The target is a DUF4864 domain-containing protein from Rhodobacterales, met here by a 79-residue minibinder.

Target sequence: MRNLISARAFSLVVALALAGPAAAQQAEIAETIQRQMDAFLAEDEGAAFGFASPGIQGLFGTPENFGRMVRDGYPMVWSPGDVRFGKLAERGGLWVQNVYVSDAAGAPHLLEYTMEQIDGRWCIAGVRILEMPEAAV

Starting binder sequence: SKEEFAEILLEAIKRLIENSKSLSKEEKEELIKELEERLRNAEGNEFEVLRDILKELKKLLPPEYDGRIEFLIAFADKQ

Structure prediction before any mutation:
Amino acid sequence: MRNLISARAFSLVVALALAGPAAAQQAEIAETIQRQMDAFLAEDEGAAFGFASPGIQGLFGTPENFGRMVRDGYPMVWSPGDVRFGKLAERGGLWVQNVYVSDAAGAPHLLEYTMEQIDGRWCIAGVRILEMPEAAV
Amino acid sequence: SKEEFAEILLEAIKRLIENSKSLSKEEKEELIKELEERLRNAEGNEFEVLRDILKELKKLLPPEYDGRIEFLIAFADKQ
Repeated sequence: MRNLISARAFSLVVALALAGPAAAQQAEIAETIQRQMDAFLAEDEGAAFGFASPGIQGLFGTPENFGRMVRDGYPMVWSPGDVRFGKLAERGGLWVQNVYVSDAAGAPHLLEYTMEQIDGRWCIAGVRILEMPEAAV
Repeated sequence: SKEEFAEILLEAIKRLIENSKSLSKEEKEELIKELEERLRNAEGNEFEVLRDILKELKKLLPPEYDGRIEFLIAFADKQ
């Protein structure tokens, strides 16, 4: 069982070494989103809540309320399948990251993650469900 | 249950209003009263009412609240 963690970590290190500050920033944002999804898969609502921004945390007060909202409203975030990171763009002084994710039934979804950096730490400040682009024929 | 999720969403919207730095105390109280009255009159359309209130808040509050508001709107739309 040679490590999927090792392969992913190697990929991140190579990207940082080769690409410069903008690619390093995108890698950090993607890692933050992936770690929150991994926390949901592990059913660790406390860890998942910890990746949310203070603004999001303030809406729900507890990891349990946050987890219930995600489980019901964002089942593709609660139990993600394949994850792919798309375009990263700056919008209104915040960063938005497109995330393609499959749900537990294998259906594809497109999400827009609003990302905030507070004291050098990336946090998830919002998630929006976007309409999937029409499939190429 | 849907009732439980509507209550969590309602509480989140109240906290959004209460935590706003752009609204006066009087504005917060008025918005919460309006929210509660509209929900009392929703008659099974609670999530449509909550979604409409969130869209109104998005127009009212500064852009820094957009991420939070959009997160809640998507949940309301799911219901």

The structures are computed models, and whether each change strengthens, weakens or preserves binding was also judged by computation, not by experiment.

The first design makes three changes in the binder's helix 4: arginine 68 to histidine, alanine 74 to isoleucine and phenylalanine 75 to methionine. In silico, the triple variant's affinity declines sharply relative to the starting design, which remains the working design. There, Arg68 lies against the target's Gly55, Ile56 and Leu59, Ala74 against Tyr74 and Ile129, and Phe75 against Met69, Asp72 and Gly73. The model finds no reliable placement for the variant, so its contacts can't be read and the blame can't be divided.

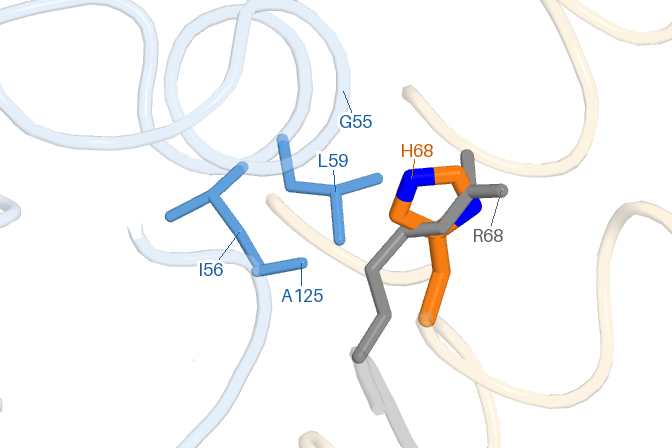
Arginine 68 to histidine, with the old side chain in gray, the new one in orange and the target's Gly55, Ile56, Leu59 and Ala125 in blue. Throughout, dashed lines are the polar contacts of just the one model drawn; some don't hold up in repeat predictions, and the text doesn't count them.

The next design changes alanine 12 to isoleucine in helix 1, and leucine 72 to phenylalanine and phenylalanine 75 to alanine in helix 4. The predicted interaction between the target and this variant suffers badly, and the working design stands. Ala12 touches the target's Leu59, and Leu72 covers Leu59 and Phe60. Two of the changes add bulk around Leu59, which may crowd it, but again no trustworthy placement emerges to test that idea.

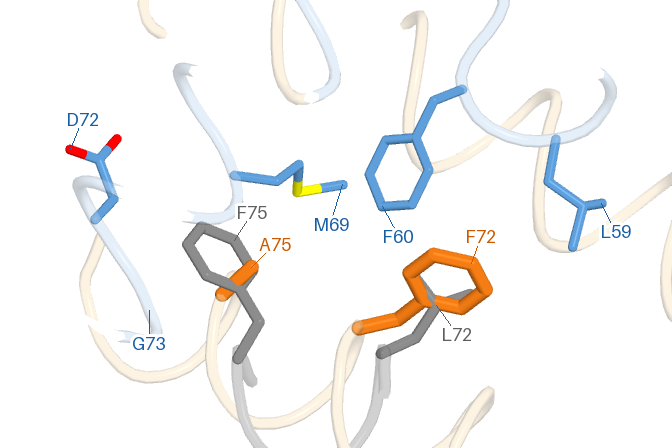
Leucine 72 to phenylalanine and phenylalanine 75 to alanine, near the target's Leu59, Phe60, Met69, Asp72 and Gly73.

Now isoleucine 8 in helix 1 becomes arginine, while in helix 4 alanine 74 becomes valine and lysine 78 becomes arginine. With these three changes, the predicted affinity of the binder for the target falls, and the working design is kept. Ile8 had rested on the target's Phe60, Arg68 and Met69. Arg8 instead touches Leu59, and its side chain hydrogen-bonds to the backbone of Phe60. Arg78 gains a salt bridge with Asp72, but the binder shifts, and its Glu4 loses the salt bridge to the target's Arg68. The likely lesson is that a new charge pair doesn't make up for a disturbed interface, though no single change can be blamed.

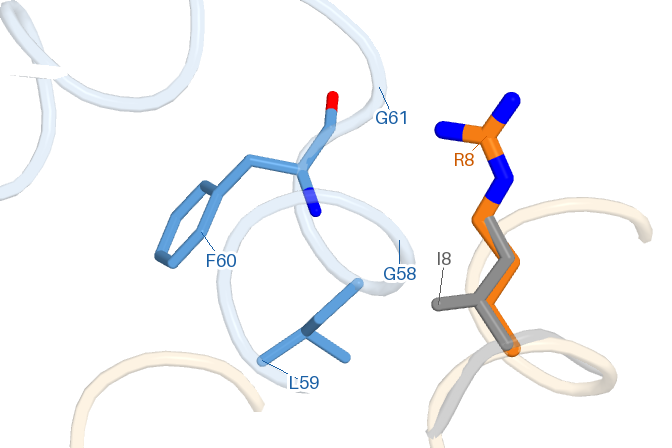
Isoleucine 8 to arginine, with the old binder laid onto the new pose, near the target's Gly58, Leu59, Phe60 and Gly61.

A single change follows in helix 4: glutamate 70 to histidine. Following it, this binder is expected to bind the target more tightly, so His70 is carried forward. Both side chains lie against the target's Arg128. Glutamate's charge would ordinarily suit an arginine, so charge alone doesn't account for the gain. The model also shows a new hydrogen bond between the backbones of the binder's Phe71 and the target's Val127, which may contribute.

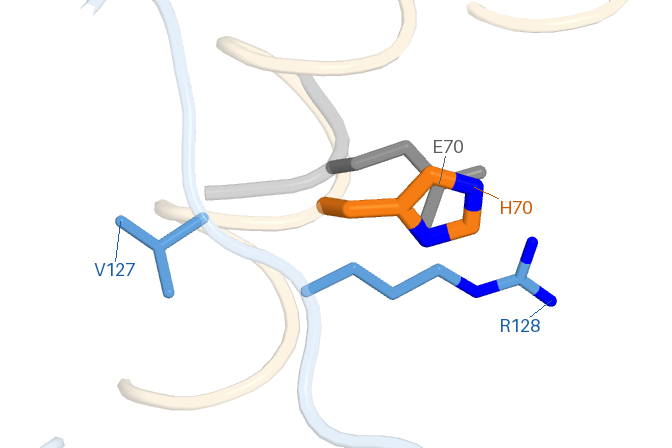
Glutamate 70 to histidine, beside the target's Val127 and Arg128.

On that background, alanine 74 in helix 4 becomes serine. In silico, the variant's affinity is on par with that of the working design, which is retained. Ala74 sits against the target's Tyr74 and Ile129, and Ser74 keeps both contacts. Serine is only slightly larger than alanine, which probably explains why it fits without disturbance.

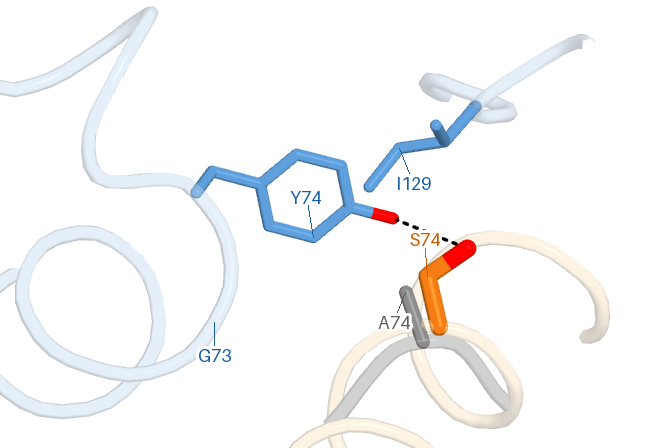
Alanine 74 to serine, near the target's Gly73, Tyr74 and Ile129.

Near the end of helix 4, lysine 78 becomes tyrosine. The predicted interaction between the target and this variant is essentially unaffected, and Lys78 stays. The lysine touches the target's Gly73; the tyrosine reaches Asp72 as well, while Leu9 of the binder lets go of Met69. The small gain and small loss may cancel.

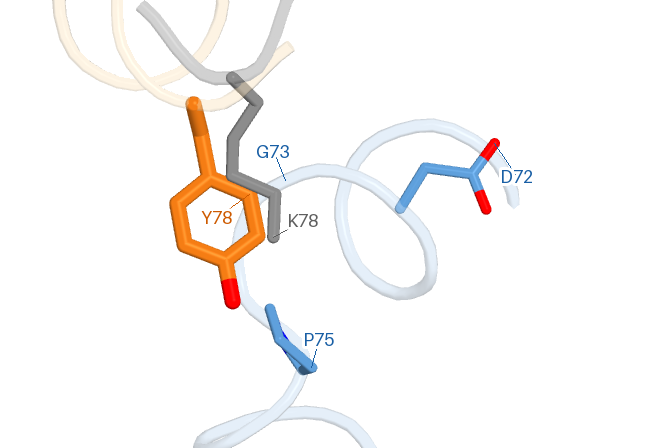
Lysine 78 to tyrosine, near the target's Asp72, Gly73 and Pro75.

The next design combines isoleucine 8 to methionine in helix 1 with glutamate 64 to arginine and phenylalanine 71 to alanine in helix 4. With these changes, the predicted affinity of the binder for the target falls steeply, and the working design is unchanged. Phe71 is the most connected of the three residues: it fills a pocket formed by the target's Ile56, Phe60, Phe66, Met69, Tyr74 and Val127. Alanine would leave much of that space empty, a plausible cause of the loss. The variant has no dependable placement to confirm it.

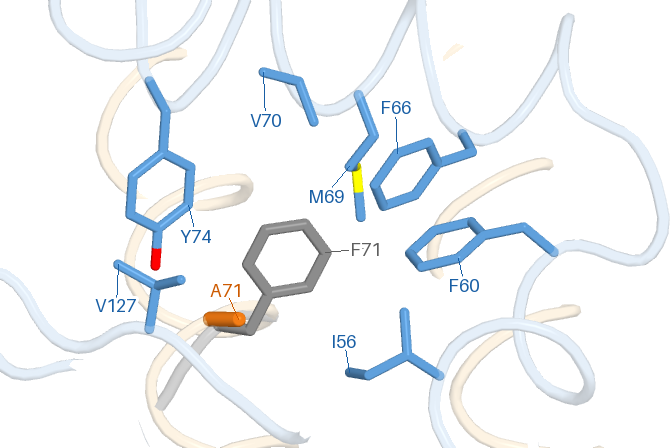
Phenylalanine 71 to alanine, laid onto the earlier design's pose, near the target's Ile56, Phe60, Phe66, Met69, Val70, Tyr74 and Val127.

Three changes in helix 4 come next: glutamate 64 to lysine, phenylalanine 71 to alanine and alanine 74 to leucine. Following them, this binder is expected to bind the target far less tightly, so none is kept. Glu64 has only a marginal contact with Leu94 of the target, whereas Phe71 is buried among its hydrophobic residues. Losing the aromatic ring is again a reasonable suspect, but leucine 74 may also be too large beside Tyr74 and Ile129. Without a reliable model, the two can't be separated.

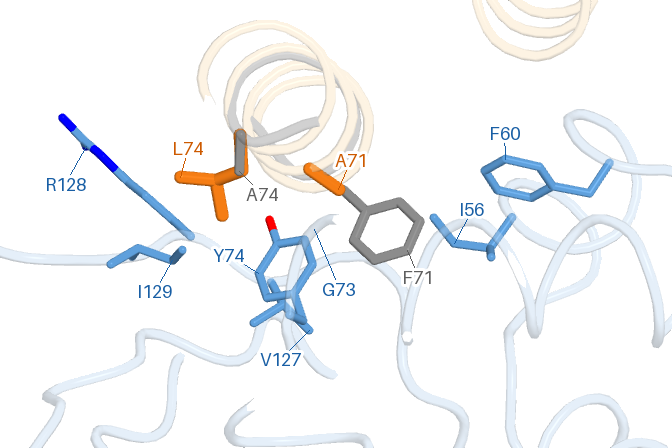
Phenylalanine 71 to alanine and alanine 74 to leucine, laid onto the earlier design's pose, near the target's Ile56, Phe60, Gly73, Tyr74, Val127, Arg128 and Ile129.

Phenylalanine 75 in helix 4 now becomes alanine, this time alone. In silico, the variant's affinity improves over that of the working design, and Ala75 is carried forward. The phenylalanine lies on the target's Met69 and Gly73; the alanine keeps only Met69. Fewer contacts, yet a better prediction: the contacts don't explain it, though relief of crowding is possible.

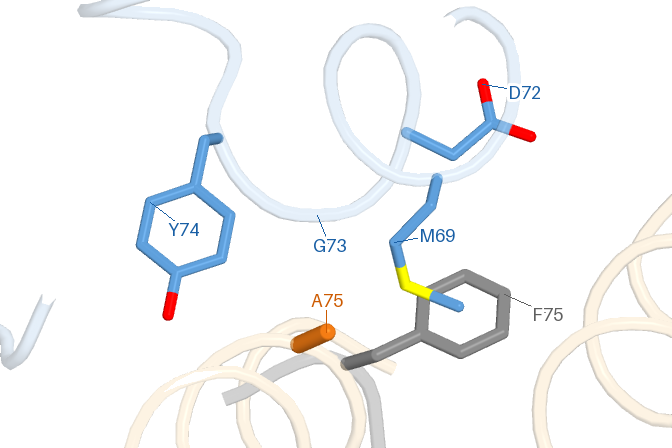
Phenylalanine 75 to alanine, near the target's Met69, Asp72, Gly73 and Tyr74.

Further up helix 4, glycine 67 becomes alanine. The predicted interaction between the target and this variant is about as strong as before, and Gly67 remains. The glycine only grazes the target, while the alanine's methyl group settles against Thr114 and Ala125. The backbone hydrogen bond between the binder's Phe71 and the target's Val127 disappears, which may offset that added packing.

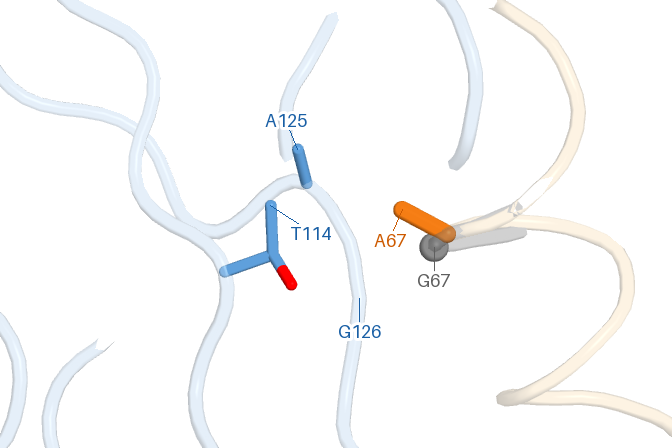
Glycine 67 to alanine, near the target's Thr114, Ala125 and Gly126.

One residue along, the binder's arginine 68 becomes glutamine. With this change, the predicted affinity of the binder for the target stays about where it was, and the arginine is retained. Both side chains lie over the target's Gly55, Ile56 and Leu59. Since the contacts survive without the positive charge, length probably matters more here than charge.

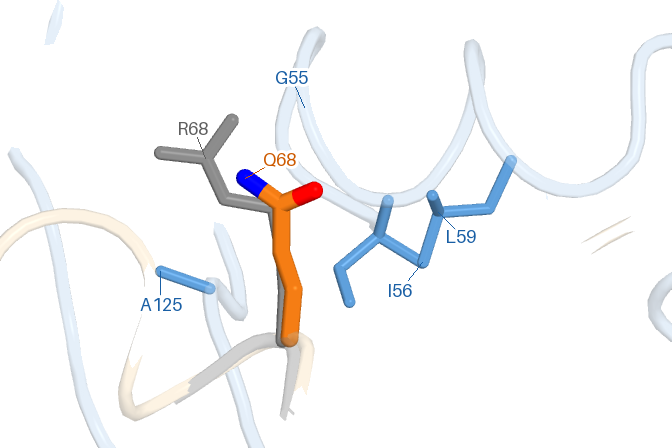
Arginine 68 to glutamine, near the target's Gly55, Ile56, Leu59 and Ala125.

In helix 1, arginine 15 becomes asparagine. Following this change, the binder is expected to bind the target about as tightly as the working design, which stays in place. Arg15 touches the target's Leu59, and its side chain hydrogen-bonds to the backbone of Gly58. Asn15 bonds to the backbone of Leu59 instead, and the binder's Asn19 picks up the bond to Gly58. The polar contacts are rearranged, not lost, consistent with the even result.

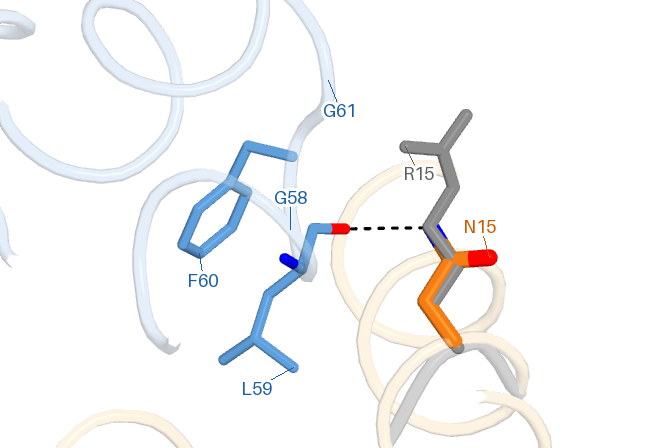
Arginine 15 to asparagine, near the target's Gly58, Leu59, Phe60 and Gly61.

At the binder's first residue, in a loop, serine 1 becomes aspartate. In silico, the variant's affinity is on par with that of the working design, and Ser1 is kept. The residue's backbone, not its side chain, hydrogen-bonds to the target's Arg68, and that bond persists. This probably explains why the swap matters so little.

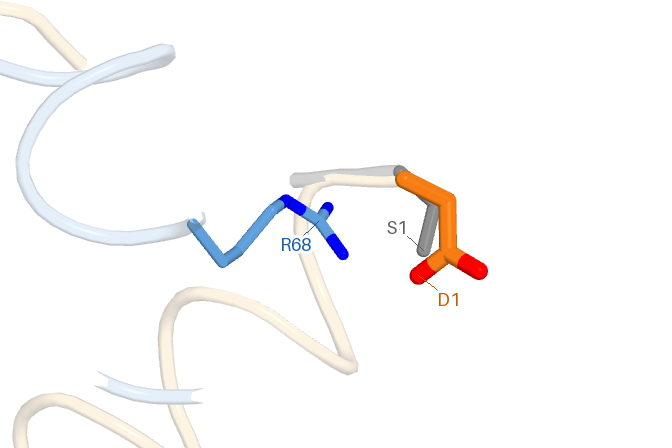
Serine 1 to aspartate, near the target's Arg68.

The next design takes asparagine 19 to glutamine in helix 1, glutamate 30 to lysine in helix 2 and alanine 74 to serine in helix 4. The predicted interaction between the target and this variant benefits, and all three changes are carried forward. The longer Gln19 side chain hydrogen-bonds to the backbone of the target's Gly55, where Asn19 had only grazed Gly58. Ser74 keeps Tyr74 and Ile129 and adds a side-chain hydrogen bond to the backbone of Ile129. Residue 30 has no steady contact with the target. The new polar contacts may help, but the changes' shares are unknown.

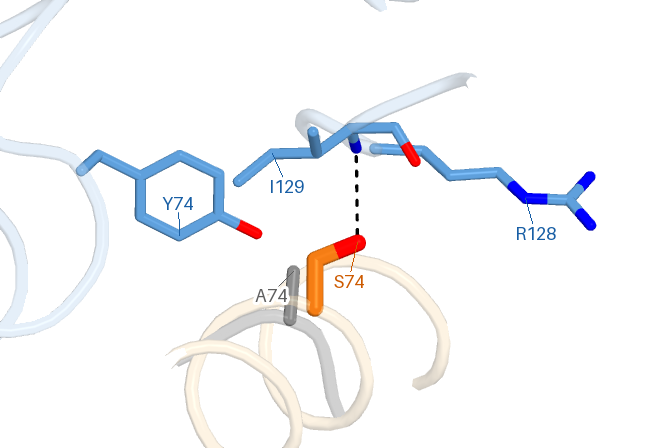
Alanine 74 to serine, near the target's Tyr74, Arg128 and Ile129.

Now phenylalanine 5 becomes leucine and glutamine 19 returns to asparagine, both in helix 1, while phenylalanine 71 in helix 4 becomes leucine. With these changes, the predicted affinity of the binder for the target stays roughly level, and the working design is retained. Leu5 still covers the target's Met69 and Asp72. Asn19 gives up the bond to Gly55. Leu71 loses Phe66 but holds the rest of the pocket and both backbone hydrogen bonds, which suggests that a sizeable hydrophobic side chain can serve there.

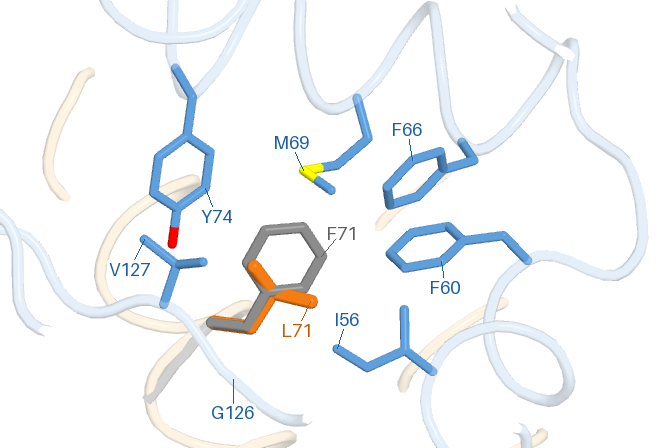
Phenylalanine 71 to leucine, near the target's Ile56, Phe60, Phe66, Met69, Tyr74, Gly126 and Val127.

Another trio changes phenylalanine 5 to glutamine and alanine 12 to tyrosine in helix 1, and phenylalanine 71 to histidine in helix 4. Following these changes, this binder is expected to bind the target far less tightly, and the working design holds. The binder now sits differently: Gln5 meets Gly55, Tyr12 covers Phe60, Met69 and Tyr74, and His71 touches only Asn65. A polar ring probably suits the greasy pocket poorly, though the three effects remain entangled.

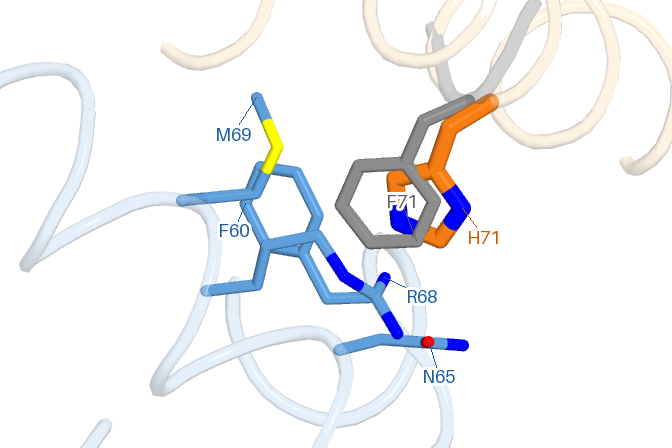
Phenylalanine 71 to histidine, with the old binder laid onto the new pose, near the target's Phe60, Asn65, Arg68 and Met69.

Around the target's Leu59, alanine 12 becomes glycine and arginine 15 becomes lysine in helix 1, while leucine 72 becomes glutamine in helix 4. In silico, the variant's affinity declines sharply relative to the working design, which is kept. All three original side chains touch Leu59. Glycine and glutamine make that patch less hydrophobic, a likely weakness, but the model offers no reliable contacts with which to divide the blame.

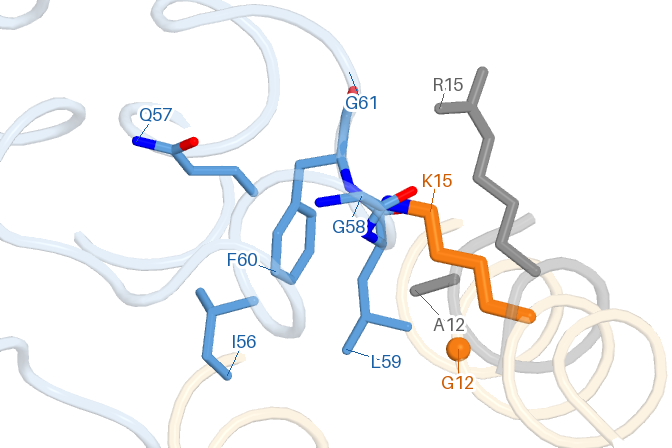
Alanine 12 to glycine and arginine 15 to lysine, laid onto the earlier design's pose, near the target's Ile56, Gln57, Gly58, Leu59, Phe60 and Gly61.

Finally, arginine 15 becomes glutamine on its own. The predicted interaction between the target and this variant is essentially unaffected, and Arg15 stays. Gln15 still rests on the target's Leu59 but loses the hydrogen bond to the backbone of Gly58, so that bond is probably worth little by itself.

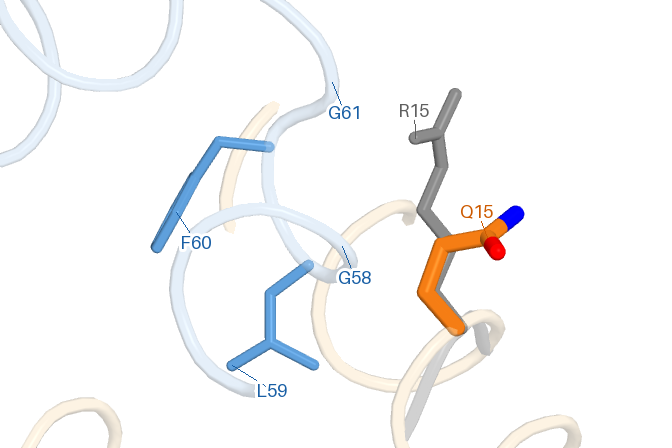
Arginine 15 to glutamine, near the target's Gly58, Leu59, Phe60 and Gly61.

The best design overall therefore carries Gln19, Lys30, His70, Ser74 and Ala75, and its predicted binding is far stronger than the starting design's.

Final binder sequence: SKEEFAEILLEAIKRLIEQSKSLSKEEKEKLIKELEERLRNAEGNEFEVLRDILKELKKLLPPEYDGRIHFLISAADKQ

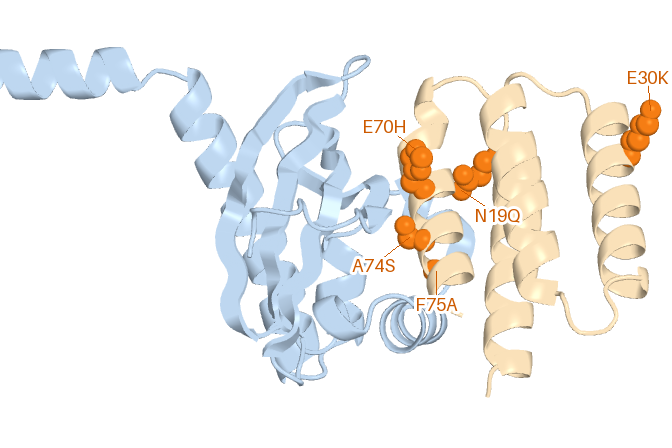
The whole final complex, with the target in pale blue, the binder in pale orange and the side chains that differ from the start shown as orange spheres.

The predictions favor a binder that lays helices 1 and 4 across a largely hydrophobic surface. Position 71 is the center: it wants a large hydrophobic side chain, phenylalanine or probably leucine, and alanine or histidine there appears only in designs that fail badly. Around the target's Leu59, the safest choices are the original Ala12 and Leu72; every replacement tried fell in a much weaker combination, so the warning is real but not isolated. Ile8 deserves similar caution. Position 74 favors something small: serine is tolerated alone and belongs to an improved set, while valine, isoleucine and leucine occur only in weaker ones. Position 75 favors alanine over phenylalanine, and position 70 favors histidine over glutamate beside the target's Arg128.

The rim is more forgiving. Position 68 accepts arginine or glutamine, position 15 accepts arginine, asparagine or glutamine, and position 78 accepts lysine or tyrosine. Glutamine 19 may help by reaching the target's backbone, but its benefit was never isolated. What to avoid is hollowing out or adding polarity to the pocket around residue 71, crowding position 74, and trading a settled hydrophobic fit for a new charge pair.